Designing a minibinder for a nucleotidyltransferase family protein

The target is a nucleotidyltransferase family protein from Actinomycetota, possibly a single domain of it. The site combines a helix, nearby strands and loops, offering both hydrophobic and charged side chains.

Target sequence: MRFLTDDFVEFIECCAARDVRFLIVGGYALAAHGYPRATKDLDVWLMIDPENAERVVRALDDFGMGSLGLTAEDFLDPDIVVQLGYPPTRIDLLTSISGVRFDECWSNRVLVDVGEMSVGFISAEDLISNKRAAGGRGTPSSTRVRSAKRPDG

Starting binder, 89 residues: MSAEDVSEEVERLIREFAEASEEAESEDDAADKLLERTSISEDDLAEAAEYFASDPSSDPDLRFAFVSLLNFYFANEEKFEERAEELEQ

The predicted pose of the binder on its target:
Amino acid sequence: MRFLTDDFVEFIECCAARDVRFLIVGGYALAAHGYPRATKDLDVWLMIDPENAERVVRALDDFGMGSLGLTAEDFLDPDIVVQLGYPPTRIDLLTSISGVRFDECWSNRVLVDVGEMSVGFISAEDLISNKRAAGGRGTPSSTRVRSAKRPDG
Amino acid sequence: MSAEDVSEEVERLIREFAEASEEAESEDDAADKLLERTSISEDDLAEAAEYFASDPSSDPDLRFAFVSLLNFYFANEEKFEERAEELEQ
Repeated sequence: MRFLTDDFVEFIECCAARDVRFLIVGGYALAAHGYPRATKDLDVWLMIDPENAERVVRALDDFGMGSLGLTAEDFLDPDIVVQLGYPPTRIDLLTSISGVRFDECWSNRVLVDVGEMSVGFISAEDLISNKRAAGGRGTPSSTRVRSAKRPDG
Repeated sequence: MSAEDVSEEVERLIREFAEASEEAESEDDAADKLLERTSISEDDLAEAAEYFASDPSSDPDLRFAFVSLLNFYFANEEKFEERAEELEQ
């Protein structure tokens, strides 16, 4: 996928390498055929599961964010939002989104090749359900984390 | 609308989206250029998505391209809604 930033691809690679179960759900302006060019924040929806939560922590450490002090318990919280980095390359980690269930969206996911990886994206039908429900979604996140820019770039 | 008609409409919208995006200098400009080329409504897109997603023979790359178009639409929803109102008077 040419139009994801290097940081987004690297993060996705770290997650895939640790067998993290996740879906790309929003905050991007991408097309599978390389359009449009614009880069936006990436929204990553993480499955709530004790084993997956441990894998997320390990993936964050591989990505260079281990110093944030996040634990597996943080990723069992259905209301957490974790923000990695700053615009224009901010990655938001979510454990819930409005109006849809992770297990159902997982079953419906669209698989896209990103480099050597097969990455799950939310389906069109589930995205519409999410957007139609979103007016009622609050964001009283239990934890928000900001990190410094990566040293090399 | 038949399955073939929906598939052709989706492919057309994706082509228009791709052409607008290629010419554009920003996401906002891409939305303007797309609106110059075609009209898009949320209800029409929702119907196409529902109909398209139920077709087991659909191309995964086409499904992803359409999801990307939907994400783009919702990111620029105010602009698409405003233009639709202008066209209807």

At the start, binder helix 4 lies across target V110, V112 and F121 and the helix bearing target A124, I128 and K131. Binder E42 and D43 form salt bridges with target R132, and binder E27 forms one with target K40.

All structures and binding effects here are computed predictions, not laboratory measurements. Each candidate changes the binder and is compared with the working design, the best one so far.

1. Q: What does E47->L, in helix 3, do to the starting design?
A: It is predicted to diminish binding. E47 has no steady target contact, yet with leucine the binder cannot be placed confidently. Contacts do not explain this, and the change is dropped.

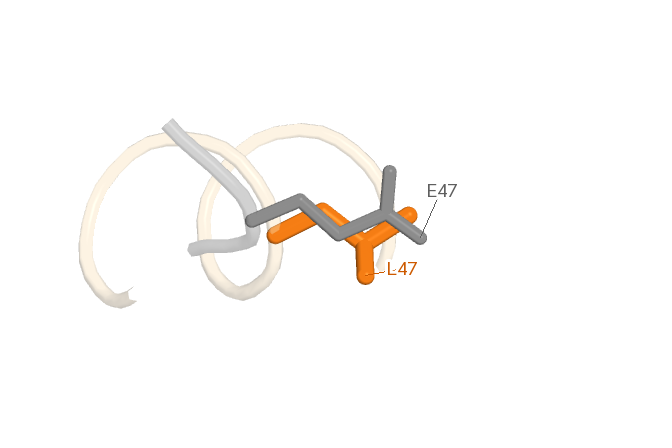
Binder change E47->L, with no target residue close enough to draw; close-ups show old side chains in gray, new ones in orange and target residues in blue. Here and below, any dashes link polar atoms that lie close in one sampled model; the description keeps to bonds found in a majority of the models.

2. Q: How does E27->L / E50->D / F64->H, spanning helices 2 to 4, fare?
A: Predicted binding is weaker, with no reliable pose. Leucine cannot keep E27's salt bridge to target K40, and histidine is more polar than F64, which rests on target A31, V112 and F121. E50 only grazes target E125. No single change can be blamed, and none is kept.

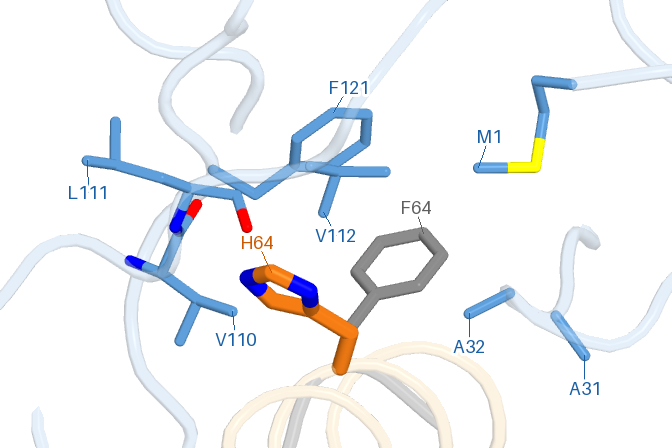
F64->H overlaid on the earlier pose, with target A31, V110, V112 and F121.

3. Q: What follows from E25->W / A65->Y, in a loop and helix 4?
A: The pair is predicted to impair binding and is discarded. E25 has no lasting target contact, while A65 just brushes target A32. The large rings may be hard to accommodate, but the new pose is too uncertain to tell.

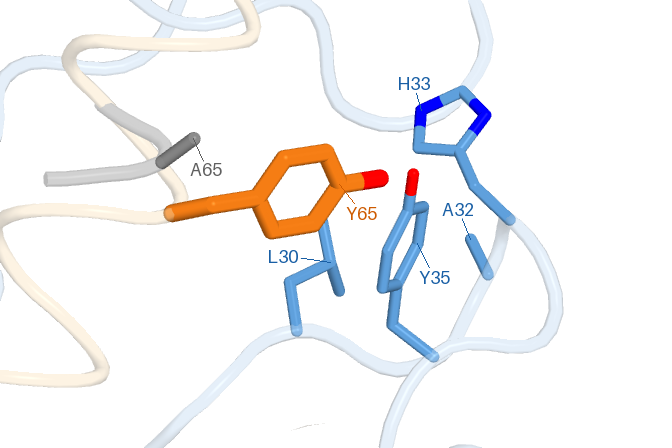
A65->Y with target L30, A32, H33 and Y35.

4. Q: What is the effect of E50->F, in helix 3?
A: Predicted binding is reduced, so E50 stays. It lightly touches target E125, and phenylalanine leaves the binder without a dependable placement. A hydrophobic ring may be a poor neighbor for that charged side chain.

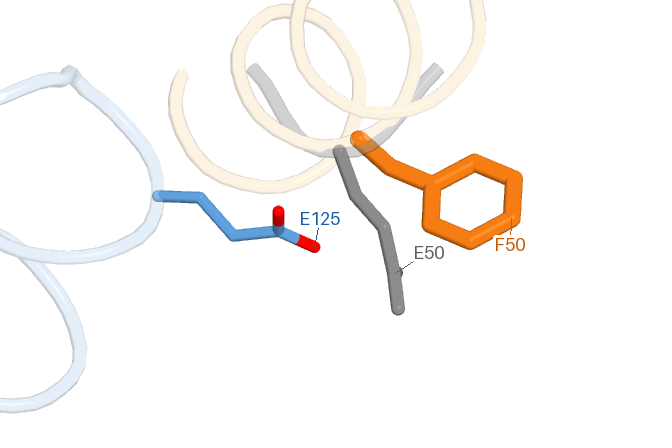
E50->F overlaid on the earlier pose, beside target E125.

5. Q: How does S68->G, in helix 4, compare?
A: This candidate is predicted to diminish binding and is set aside. Serine skims target Y28 and L30, whereas the glycine version has no clear pose. Glycine tends to loosen helices, which could matter in one that supplies so much of the interface.

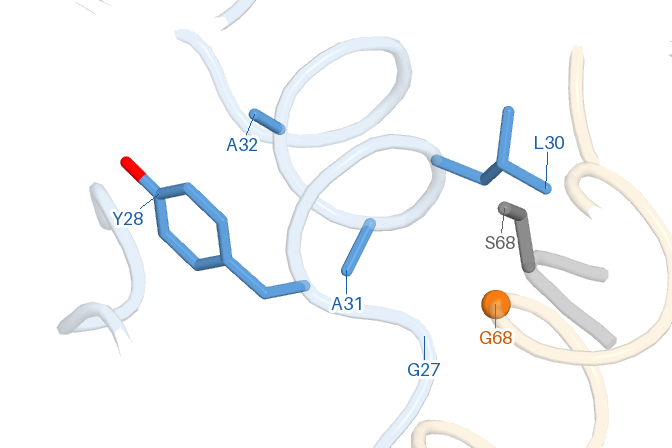
S68->G with target Y28, L30, A31 and A32.

6. Q: What happens with F17->V / A75->Y, in helices 1 and 4?
A: Predicted binding is weaker, the pose is uncertain, and neither change is kept. F17 has no steady target contact, and A75 only just reaches target K40. Valine might weaken the binder's own packing, or tyrosine might crowd the target.

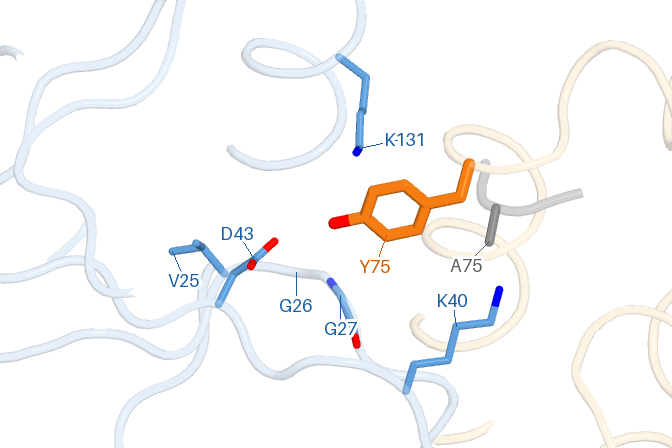
A75->Y overlaid on the earlier pose, with target G27, K40, D43 and K131.

7. Q: What does R63->Q / V67->L, both in helix 4, do?
A: The pair is predicted to boost binding greatly and becomes the working design. Glutamine keeps arginine's packing against target V110. V67 lies on target S123 and A124, while the longer leucine reaches target F121, A124 and L127. The pose shifts, breaking the salt bridges from binder E27 to target K40 and binder D43 to target R132. Better hydrophobic packing plausibly outweighs those losses, though neither change is tested alone.

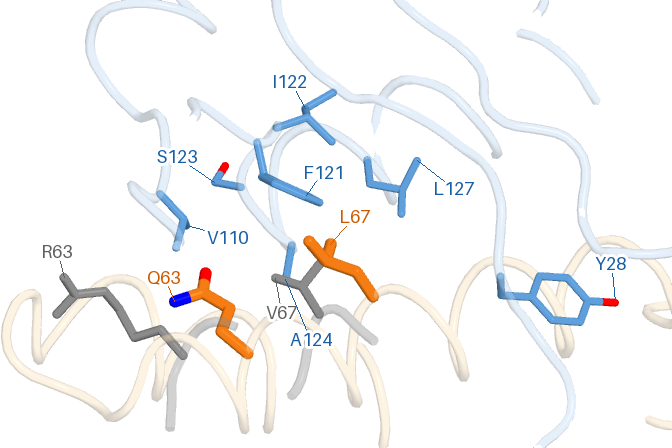
R63->Q / V67->L with target V110, F121, A124 and L127.

8. Q: How does S26->M / A75->G, in a loop and helix 4, fare?
A: Predicted binding is much weaker, and both changes are dropped. S26 has no regular target partner, and A75 now grazes target Y28. Glycine could destabilize helix 4, but without a trustworthy pose the cause stays open.

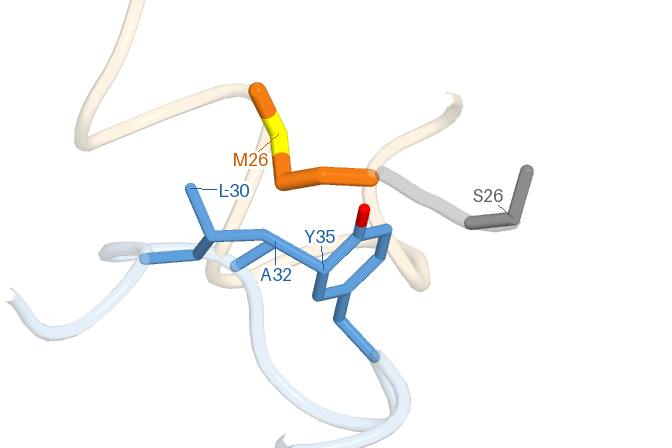
S26->M overlaid on the earlier pose, with target L30, A32 and Y35.

9. Q: What follows from S21->V / E22->R / L70->I, in helices 1 and 4?
A: Predicted binding is improved, and all three are carried forward. Valine keeps serine's contact with target L30 and adds target Y35, which arginine also brushes where E22 had no steady contact. Isoleucine covers target A124, L127 and I128, just as leucine does. The added packing on target Y35 may help, but the credit belongs to the set.

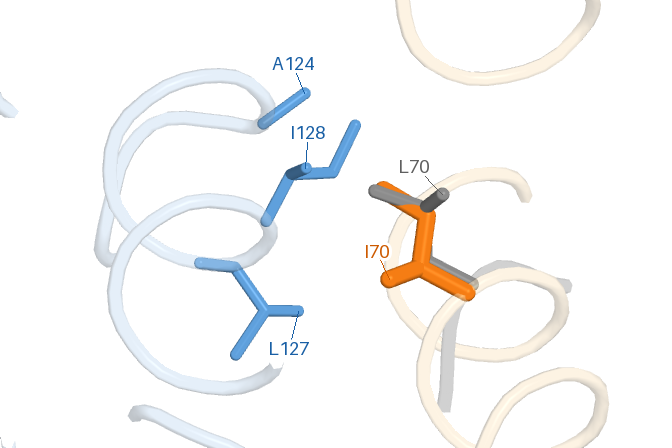
L70->I with target A124, L127 and I128.

10. Q: What is the effect of A49->L, in helix 3?
A: It is predicted to impair binding severely, so alanine stays. A49 sits against target A124 and E125, and leucine yields no confident placement. The two helices probably approach too closely here for a larger side chain.

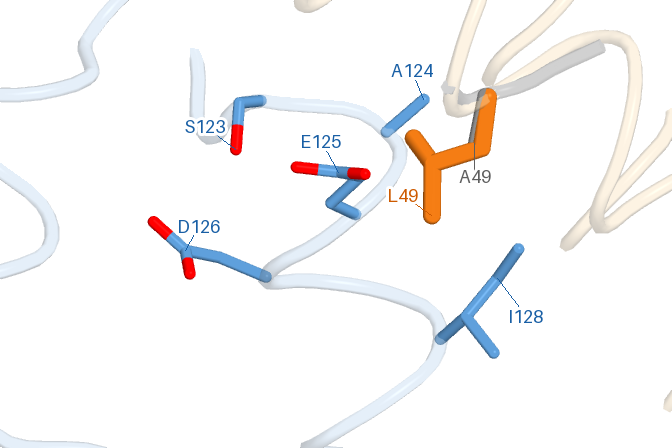
A49->L overlaid on the earlier pose, with target A124, E125 and I128.

11. Q: How does E27->D / E50->T, in helices 2 and 3, compare?
A: Predicted binding is reduced, and the pair is not kept. Neither acid at binder position 27 holds a target contact. Threonine replaces E50's like-charge approach to target E125 with a hydrogen bond, which looks favorable, so the contacts do not explain the loss. Both new residues favor helices less than glutamate, a possible cost.

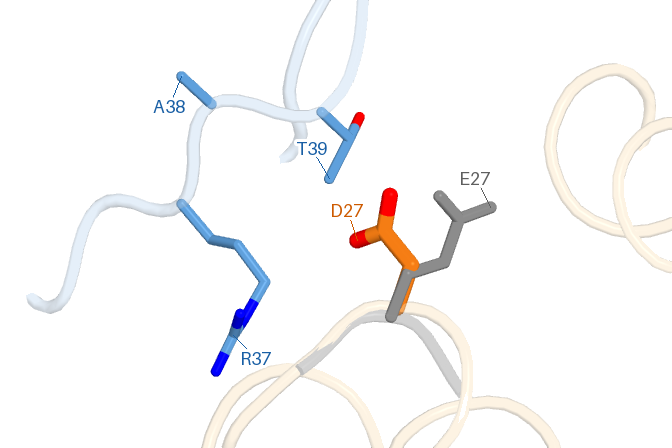
E27->D with target R37, A38 and T39.

12. Q: What happens with A49->I / F66->H, in helices 3 and 4?
A: Predicted binding is far weaker, with an unreliable pose, and both changes are discarded. A49 and F66 both rest on target A124, with A49 also on target E125. Crowding by isoleucine would fit the leucine result at position 49, although the more polar histidine may contribute.

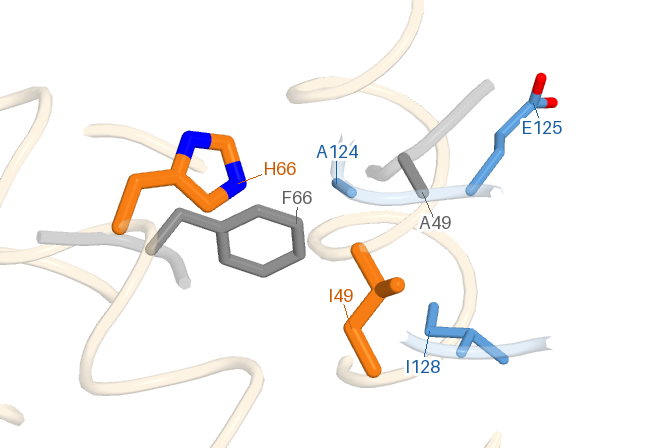
A49->I / F66->H overlaid on the earlier pose, with target A124, E125 and I128.

13. Q: What does A18->P / E25->Q / E50->R, in helix 1, a loop and helix 3, do?
A: The set is predicted to diminish binding sharply and is dropped. A18 and E25 have no steady target contact at this stage. Arginine could in principle attract target E125, which E50 should repel, but no dependable pose emerges. Proline disrupting helix 1 is one plausible cause.

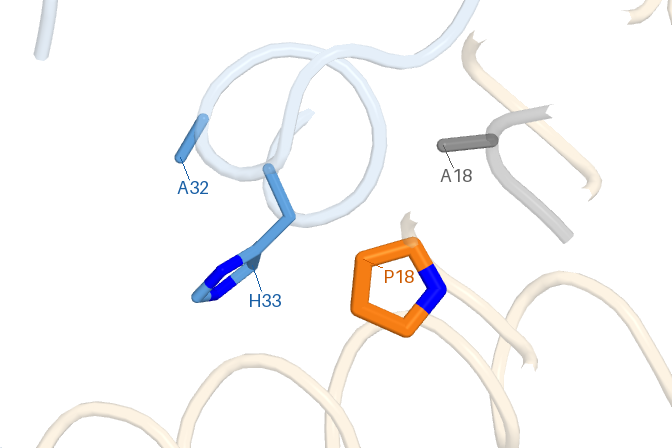
A18->P with target A32 and H33.

14. Q: How does L67->F / S68->V / I70->M, all in helix 4, fare?
A: Predicted binding is greatly reduced, and the working design stands. L67 contacts target Y28, F121, A124 and L127, S68 meets target Y28, and I70 lies on target A124, L127 and I128. The new side chains give no clear pose, suggesting that this patch needs the right shapes as well as hydrophobicity.

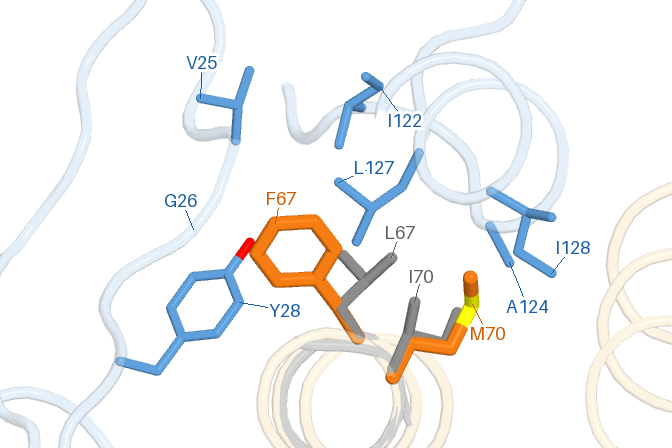
L67->F / I70->M overlaid on the earlier pose, with target Y28, A124, L127 and I128.

15. Q: What follows from F64->Y, in helix 4?
A: Predicted binding is essentially unchanged, so phenylalanine remains. F64 by now packs against target M1, F3, Y28 and F121. Tyrosine trades target M1 for A29 and keeps the aromatic neighbors, so its hydroxyl seems tolerated without adding much.

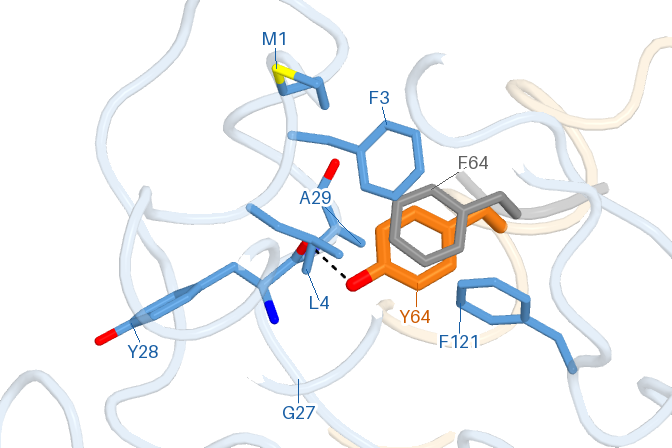
F64->Y with target M1, F3, Y28, A29 and F121.

16. Q: What is the effect of F64->V, in helix 4?
A: This change is predicted to improve binding and joins the working design. Valine leaves target M1, F3 and Y28, keeps target F121 and picks up target V110 and V112. Binder L67 gains target I122, binder F66 loses target A124, and binder E50 no longer sits close to the like-charged target E125. A compact hydrophobic side chain may seat helix 4 against the strands better than a ring does.

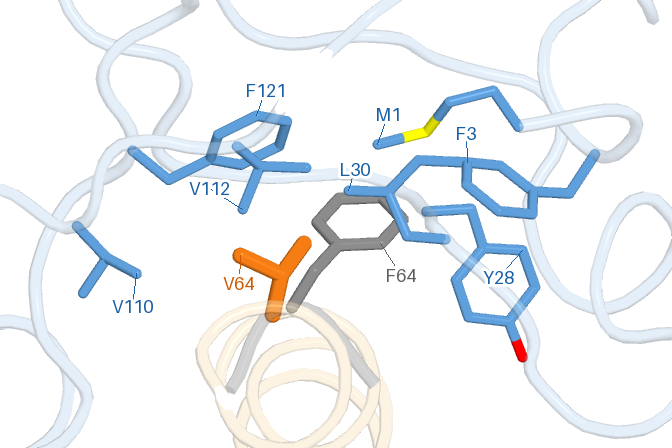
F64->V with target F3, Y28, V110, V112 and F121.

17. Q: How does N71->D / E82->K, both in helix 4, compare?
A: Predicted binding is about the same, and the pair is not adopted. Aspartate turns N71's hydrogen bond with target K131 into a salt bridge and hydrogen-bonds to the backbone of target G27. Binder F74 gains contact with target R132, while position 82 has no steady contact either way. The cost of stripping water from a charge may offset the new bonds.

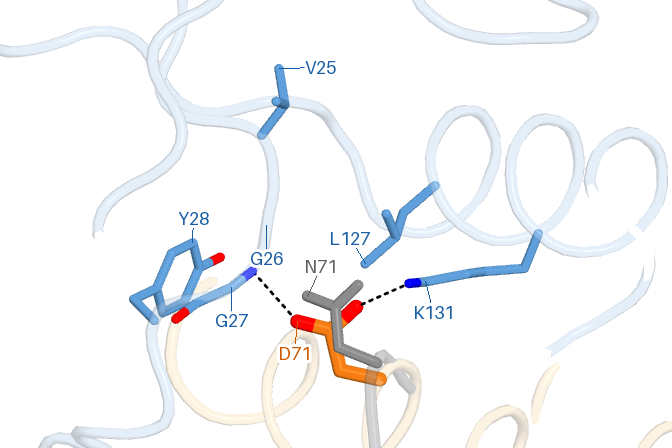
N71->D with target G27, Y28, L127 and K131.

The best design overall is candidate 16, carrying S21->V / E22->R / R63->Q / F64->V / V67->L / L70->I. Its predicted binding is far stronger than the starting design's, and its modelled interface is confident.

Final binder: MSAEDVSEEVERLIREFAEAVREAESEDDAADKLLERTSISEDDLAEAAEYFASDPSSDPDLQVAFLSLINFYFANEEKFEERAEELEQ

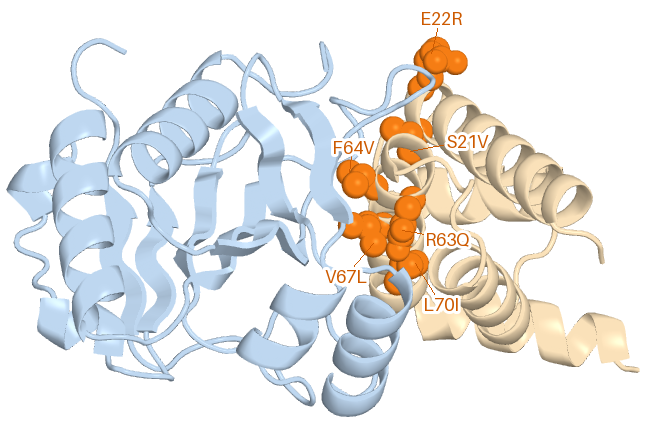
The whole final complex, with the target pale blue, the binder pale orange and side chains that differ from the start as orange spheres.

The predictions favor a hydrophobic face of moderately sized side chains on binder helix 4. V64 fits target V110, V112 and F121, L67 spans target F121, I122, A124 and L127, and I70 covers target A124, L127 and I128. Only valine's benefit is shown by a lone change.

Around that core, binder Q63 packs on target V110 and hydrogen-bonds to the backbone of target A124, and binder S68 meets target Y28. Target K131 takes a hydrogen bond from binder N71 and packing from binder F74, while binder E42 keeps its salt bridge with target R132. In helix 1, A18 rests on target H33 and Y35, and V21 now lies on target A38. Helix 3 presents small side chains, with A49 against target A124 and E125, and A53 against target E125.

The predictions argue against bulk at binder position 49, phenylalanine at 50 and glycine at 68, and, less directly, against other helix-breaking residues or reshaping positions 67, 68 and 70 together. Extra hydrogen bonds and salt bridges bring no reliable predicted gain, so close hydrophobic fit appears to matter most for this target.